Student: The target is the hydroxyphenylacetyl-CoA thioesterase PaaI from an Alphaproteobacteria bacterium: MTIEDARNNFAQKVIQSLHAKDETARSLGISIDAAGMGWCKINMVVRDDMVNGHSVAHGGFIFTLADTAMAYASNGENNQTLAQHCQITFISPGKQGETLVAAAREVSRTNRNGLFDVEVRGKNERLIAAFRGATRTIKGQTDPDLGEAPKTI

The starting design is a 70-residue minibinder: MVELSEAQIEEIVDFLLRNPGAAYEVNVGGRQIVTAFMPLSEYDDDPPDDEETREFLRQELRSYVEYLNQ

A model of the two together, with the target as the first chain:
């Protein structure tokens, strides 16, 4: 097992712990498809109570899905990390019954600041939204029971 | 193509600083962009000052425009 594999396995544990405590994610039916250090894929089904009268998902639910993906991806090292600034662009509508997948990836991390891209895609990889967020690492561990991530040196 | 003038960037930055947590919506090039700033000063033991925060927001907006145009 490589150090990269060990770091990814550690990140998965942190992200699973964070998700287990995430009552908003539970309420929205957000599930983790895959995760690793600095990235994750999560999904949500567009329910009947998430759409307007044209059966199109309200943007707030799409934003929450993308924001959650960034929160998980950014906390993989177990250093408490919060969203500081974010931007979303709605590209095409999410439709009732559609499974949306948010894929978050770290673009850069400098000291305590992170930059993440999240793409939200639906059926046939159709791009629903593009999201970019900036994160800030603050004091404390995301899950104190998990300790420190394996080091790359 | 999405473009934000320097005047638009300053307007957005001014709004975000005066209204933390509030969404700012702008429509440019047929795209709806929604942006928000969540100051973390309550949670950060070394928070940036006002000028550092302004420059941070400018760079985030410029970077996002570049990202959208790829």
């Amino acid at each position: 097992m490589t150090i990269e594999d060990a770091r990814n396995n550690f990140a998965q544990k942190v992200i699973q712990s964070l998700h287990a405590k995430d009552e908003t994610a539970r309420s929205l039916g957000i599930s983790i498809d895959a995760a690793g250090m600095g990235w994750c894929k999560i999904n949500m089904v567009v329910r009947d109570d998430m759409v307007n009268g044209h059966s199109v998902a309200h943007g707030g639910f799409i934003f929450t899905l993308a924001d959650t993906a960034m929160a998980y991806a950014s906390n993989g090292e177990n250093n408490q990390t919060l969203a500081q600034h974010c931007q979303i662009t709605f590209i095409s509508p999410g439709k009732q019954g559609e499974t949306l997948v948010a894929a978050a990836r770290e673009v850069s991390r400098t000291n305590r600041n992170g930059l993440f891209d999240v793409e939200v895609r639906g059926k046939n990889e159709r791009l629903i939204a593009a999201f970019r967020g900036a994160t800030r690492t603050i004091k404390g561990q995301t899950d104190p029971d998990l300790g420190e991530a394996p080091k790359t040196i | 193509m999405v473009e934000l003038s320097e005047a638009q960037i300053e307007e957005i930055v001014d709004f975000l600083l005066r209204n933390p947590g509030a969404a700012y919506e702008v429509n440019v090039g047929g795209r709806q962009i929604v942006t928000a700033f969540m100051p973390l000063s309550e949670y950060d033991d070394d928070p940036p000052d006002d000028e550092e925060t302004r420059e941070f927001l400018r760079q985030e907006l410029r970077s996002y425009v570049e990202y959208l145009n790829q």

Where do they meet?

Tutor: The binder's second strand pairs with the target strand running from L82 to F90. The following binder loop reaches target R112, R136 and K139, and the binder's second helix lies across the target's sheet. All structures and binding changes here are computed, and none is confirmed by measurement. Each step mutates the best design so far, the parent.

Student: What does R31G+A36I+L40W do in step 1?

Tutor: It is predicted to be very harmful. In the parent, strand residue R31 rests against target T89 and I91, A36 pairs its backbone with C86, and loop residue L40 sits against L82, Q84 and R136. The variant has no reliable placement. Glycine may loosen the strand or tryptophan crowd the loop, but the mutations cannot be separated.

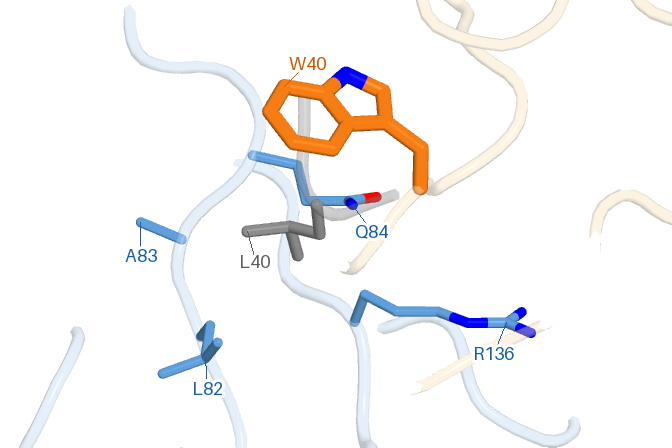
L40W near target L82, Q84 and R136, with the old side chain gray, the new one orange and target residues blue. These views use one predicted model apiece and draw its polar contacts as dashes; the text goes by what most predictions agree on, which may be fewer bonds.

Student: Step 2 is L40F+D45E. How does it fare?

Tutor: The modelled interface deteriorates sharply, leaving no trustworthy pose. Both positions are in the binder's loop, where D45 forms salt bridges with target R112 and K139. Glutamate keeps the charge but reaches farther, and phenylalanine is bulkier than leucine, so shape may be the problem.

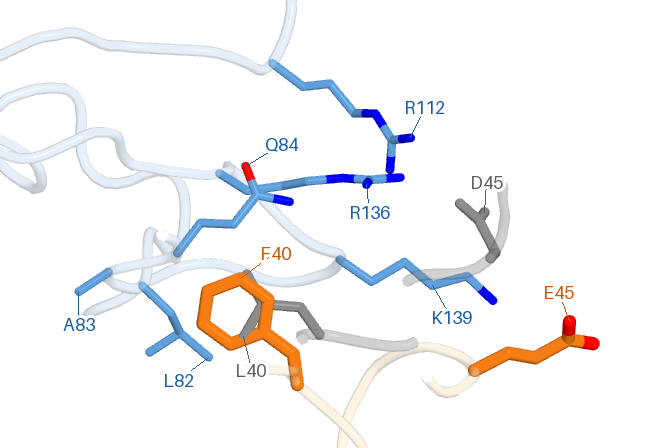
L40F+D45E with target L82, Q84, R112, R136 and K139.

Student: And F37T+Y64H in step 3?

Tutor: Expect a much weaker binder. The parent's F37, on the strand, lies against target Q84 and H85. Its Y64, on the second helix, contacts Q87 and R132 and hydrogen bonds to T89 and the A130 backbone. Both replacements are smaller and probably cover less surface, though the variant cannot be placed with confidence.

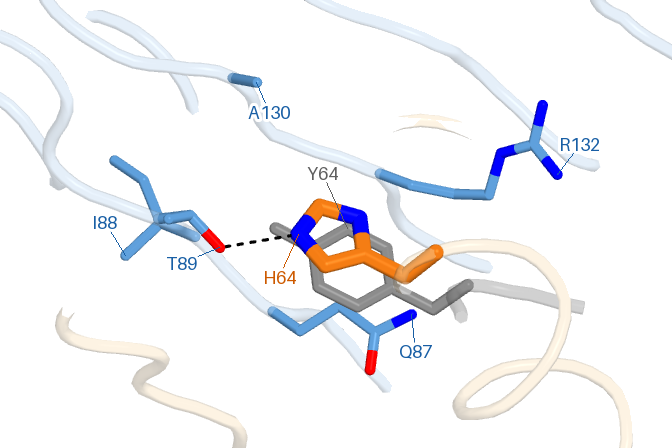
Y64H with target Q87, T89, A130 and R132.

Student: What about step 4, R31L+A36M?

Tutor: This pair is predicted to strengthen binding and becomes the parent. On the strand, L31 keeps the contact with target T89 but not I91, and M36 retains the backbone pairing with C86. Binder Q32 gains a backbone hydrogen bond to T89, while Y43 leaves L82. Greasier side chains may seat the strand better, but these contacts do not clearly explain the gain.

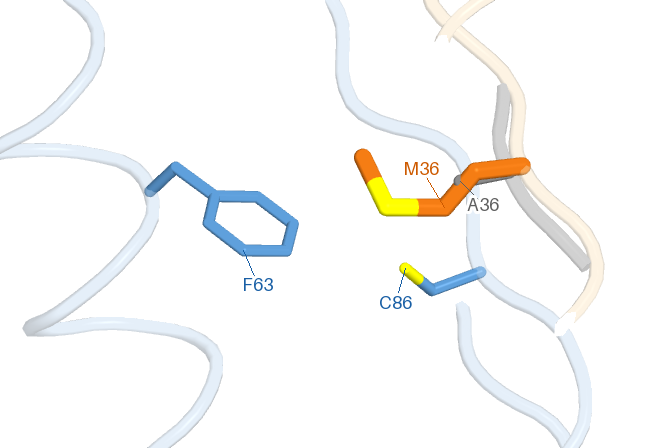
A36M with target F63 and C86.

Student: Step 5 brings L16M+I33F. What follows?

Tutor: They are expected to hurt badly, and no credible complex emerges. L16, in the binder's first helix, only grazes target H85, and strand residue I33 only brushes Q87, I88 and T89. Such faint contacts explain little; the binder's own folding may be disturbed.

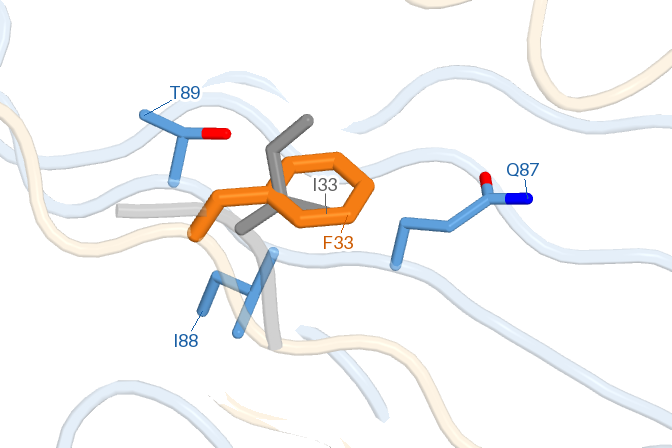
I33F with target Q87, I88 and T89.

Student: How does F37D+L40H do in step 6?

Tutor: It is predicted to weaken binding greatly. The parent's F37 covers target Q84, and L40 nestles among L82, Q84 and R136. The variant's position is uncertain, but polar replacements plausibly give up that nonpolar cover, and aspartate is a poor strand former.

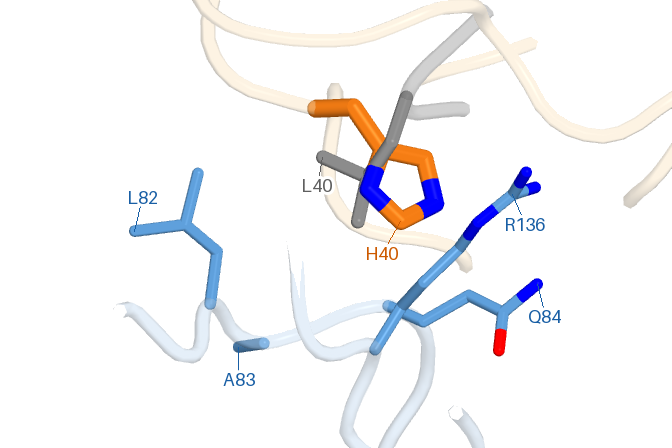
L40H with target L82, Q84 and R136.

Student: What comes of L57M+Y67R in step 7?

Tutor: A large predicted loss of binding, with no dependable pose. On the parent's second helix, L57 leans on target H85, and Y67 on D117 and R132. Arginine would bring a positive charge near R132, though the methionine could also contribute.

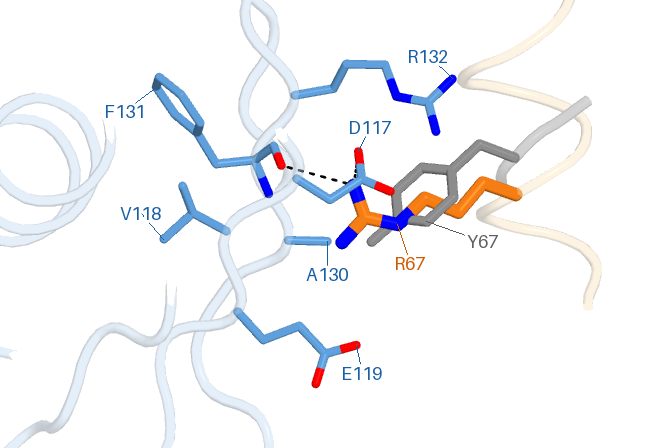
Y67R with target D117, E119 and R132.

Student: Step 8 combines L31P+V34S+D44N. What is the result?

Tutor: The modelled interface deteriorates severely, and the binder finds no convincing position. Before, L31 touches target T89, V34 pairs with and leans on I88, and loop residue D44 forms salt bridges with R112 and R136. Proline disrupts strands, serine offers less nonpolar surface and asparagine lacks charge, so any could be responsible.

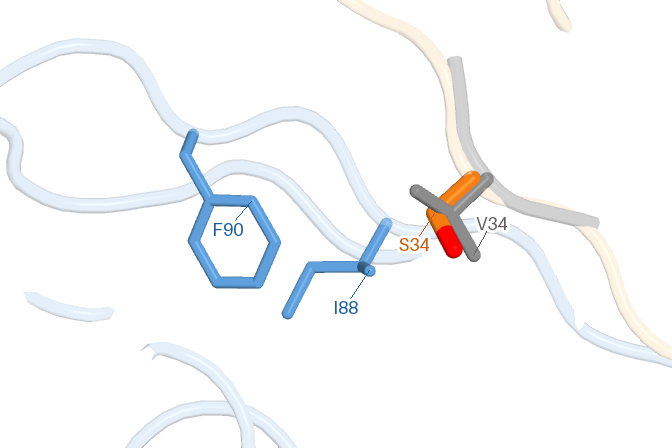
V34S with target I88 and F90.

Student: And step 9, T35S+L40E?

Tutor: This is expected to be a far weaker binder, again without a reliable pose. Strand residue T35 hydrogen bonds to target H85 and the C86 backbone and touches Q87; serine keeps the hydroxyl but loses the methyl. Glutamate at binder position 40 might attract target R136, yet would replace leucine's nonpolar contact with L82.

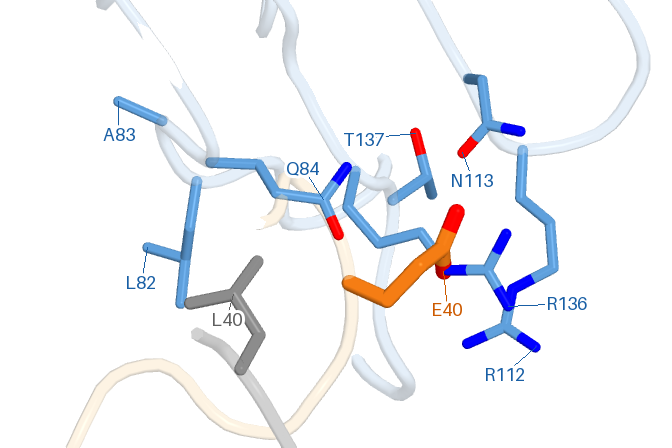
L40E laid onto the parent's pose, with target L82, Q84, R112 and R136.

Student: What does Q32K+M38A do in step 10?

Tutor: It is predicted to be harmful. On the strand, K32 trades a backbone hydrogen bond to target T89 for backbone pairing and contact with F90. A38 still pairs with Q84 but loses methionine's contacts with A83, Q84 and H85. Among other shifts, binder D45 loses its salt bridge to R112. The lost bulk may outweigh the new pairing.

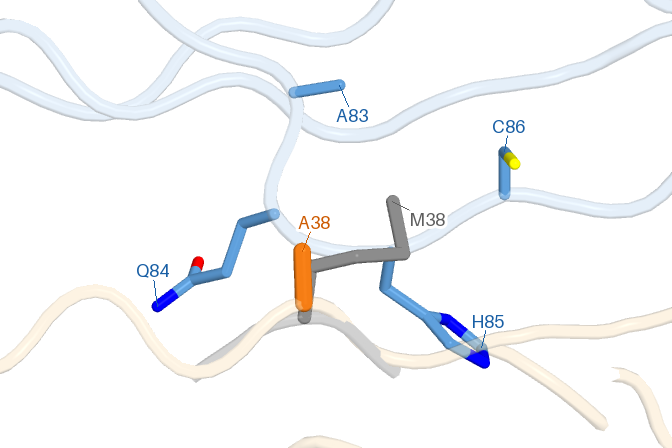
M38A with target A83, Q84, H85 and C86.

Student: How about Q32N+Y64T in step 11?

Tutor: That is expected to hurt. N32 likewise switches from target T89 to F90. T64 touches and hydrogen bonds to Q87 but no longer reaches T89, A130 or R132, and binder Y67 comes away from D117 and R132. Threonine seems too short to hold this end of the helix against the sheet.

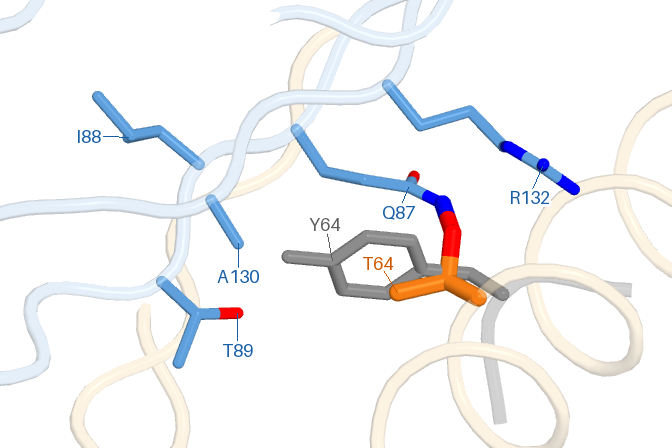
Y64T with target Q87, T89, A130 and R132.

Student: Step 12 is Q32E+M38Y. How does it compare?

Tutor: It is predicted to be helpful, and both mutations carry forward. E32 keeps the backbone hydrogen bond to target T89. Y38 keeps the pairing with Q84 and lies against A83 and Q84, though not H85, while binder Y43 returns to L82. The ring may steady the junction of strand and loop, but neither mutation is tested alone.

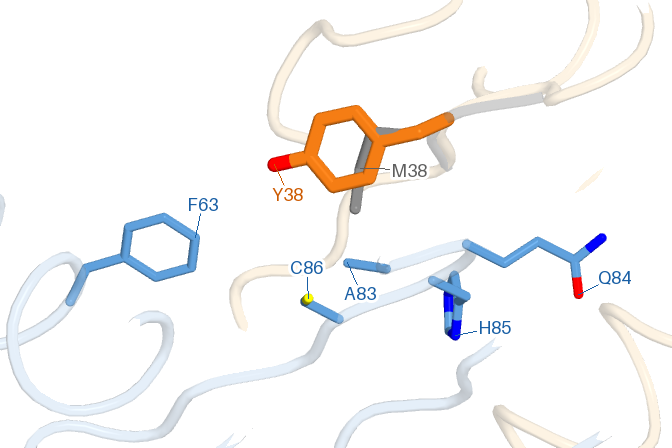
M38Y with target F63, A83, Q84 and H85.

Student: What happens with L16V+D44S+L68M in step 13?

Tutor: Binding is predicted to weaken drastically, and the pose is unresolved. The parent's helical L16 only skims target H85, as L68 does T89 and A130. Serine cannot make D44's salt bridges to R112 and R136, a plausible cost, although the leucines may support the fold.

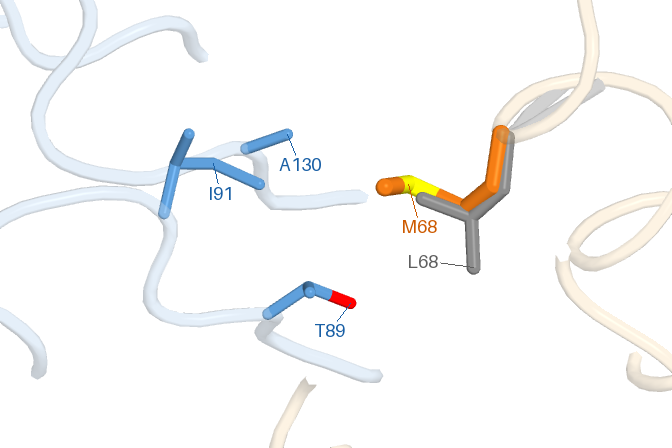
L68M with target T89, I91 and A130.

Student: And T35E+Y38E in step 14?

Tutor: They are predicted to be highly harmful, with no believable placement. In the parent, T35 hydrogen bonds to target H85 and touches Q87, and Y38 covers A83 and Q84. That target stretch has no clear positive charge, so glutamates would probably shed water without compensation.

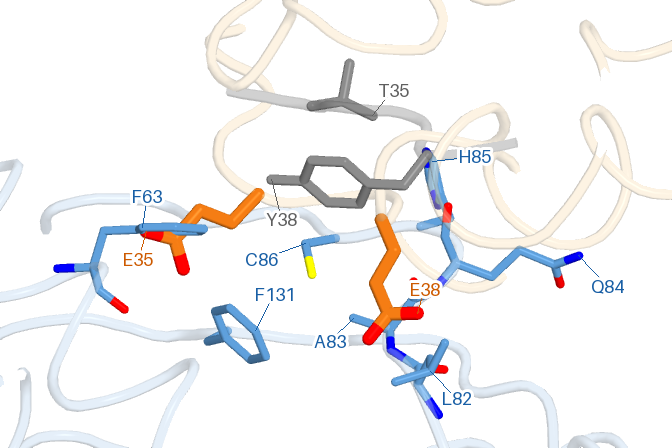
T35E+Y38E laid onto the parent's pose, with target F63, A83, Q84 and H85.

Student: What does step 15, E32Q+Y67R, give?

Tutor: It is expected to be a much weaker binder. Q32 lacks the parent's hydrogen bond to target T89. R67 forms salt bridges with D117 and E119 and hydrogen bonds to the F131 backbone, but loses tyrosine's contact with A130 and sits near R132. Repulsion and the missing ring may outweigh the salt bridges.

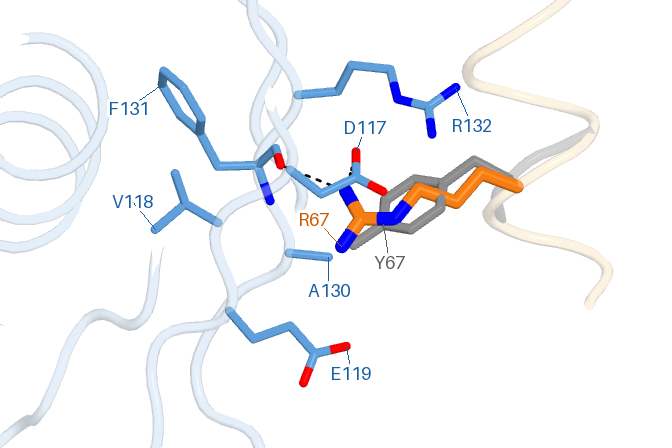
Y67R with target D117, E119, F131 and R132.

Student: Step 16 is Y64H+Y67R. What then?

Tutor: The modelled interface deteriorates greatly. H64 still touches target Q87, hydrogen bonds to T89 and now meets F131, but loses I88, R132 and the bonds to the T89 and A130 backbones. R67 again bridges D117 and E119 beside the like-charged R132. This patch appears to prefer tyrosines.

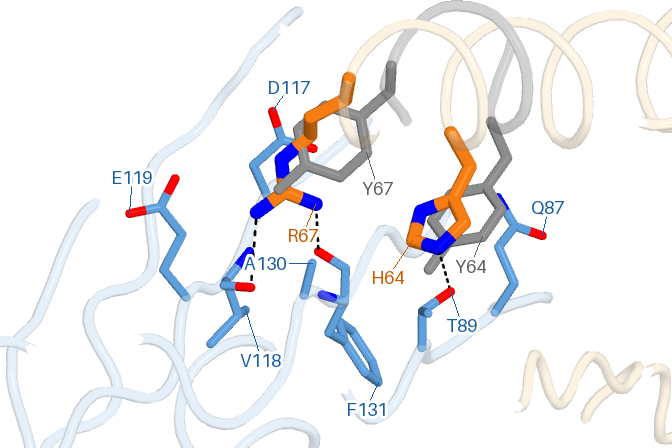
Y64H+Y67R with target Q87, T89, D117, E119 and F131.

Student: How does E32Q+E60N+L61I fare in step 17?

Tutor: It is predicted to strengthen binding greatly and becomes the parent. Q32 keeps the backbone hydrogen bond to target T89. On the helix, N60 preserves glutamate's contact with H85 and backbone bond to Q87, and adds a hydrogen bond to H85. I61 grazes H85 as well as Q87. Binder F37 now touches H85, and Y67 hydrogen bonds to E119. A short neutral amide may fit better beside H85, though the credit is shared.

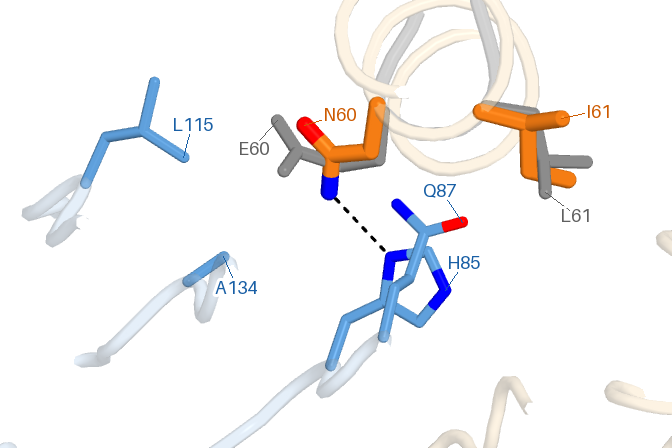
E60N+L61I with target H85, Q87, L115 and A134.

Student: Which design is best overall?

Tutor: That one, carrying R31L+A36M+M38Y+E60N+L61I relative to the start, with Q32 restored: MVELSEAQIEEIVDFLLRNPGAAYEVNVGGLQIVTMFYPLSEYDDDPPDDEETREFLRQNIRSYVEYLNQ

It is expected to bind far more strongly than the starting design, and its modelled interface is confident, with M36 touching target F63.

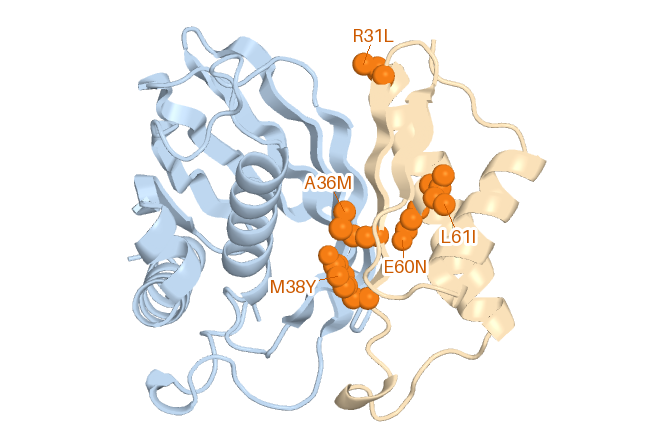
The final complex, target pale blue and binder pale orange, with side chains that differ from the start as orange spheres.

Student: So what does this target want?

Tutor: Mutations always come in groups, so single preferences are inferences. The predictions favor a binder strand whose V34, M36 and Y38 pair with target I88, C86 and Q84, with sizeable, largely nonpolar side chains at binder positions 31 and 36 to 38, and T35 bonding to H85. In the loop, they favor L40 against target L82, and aspartates at 44 and 45 facing R112, R136 and K139. On the helix, they favor N60 beside target H85 and tyrosines at 64 and 67 around R132.

They disfavor glycine or proline in the strand, acids at 35, 37 or 38, alanine at 38, aromatic or polar replacements for L40, neutralizing D44, shrinking Y64, and arginine at 67, even when it makes salt bridges.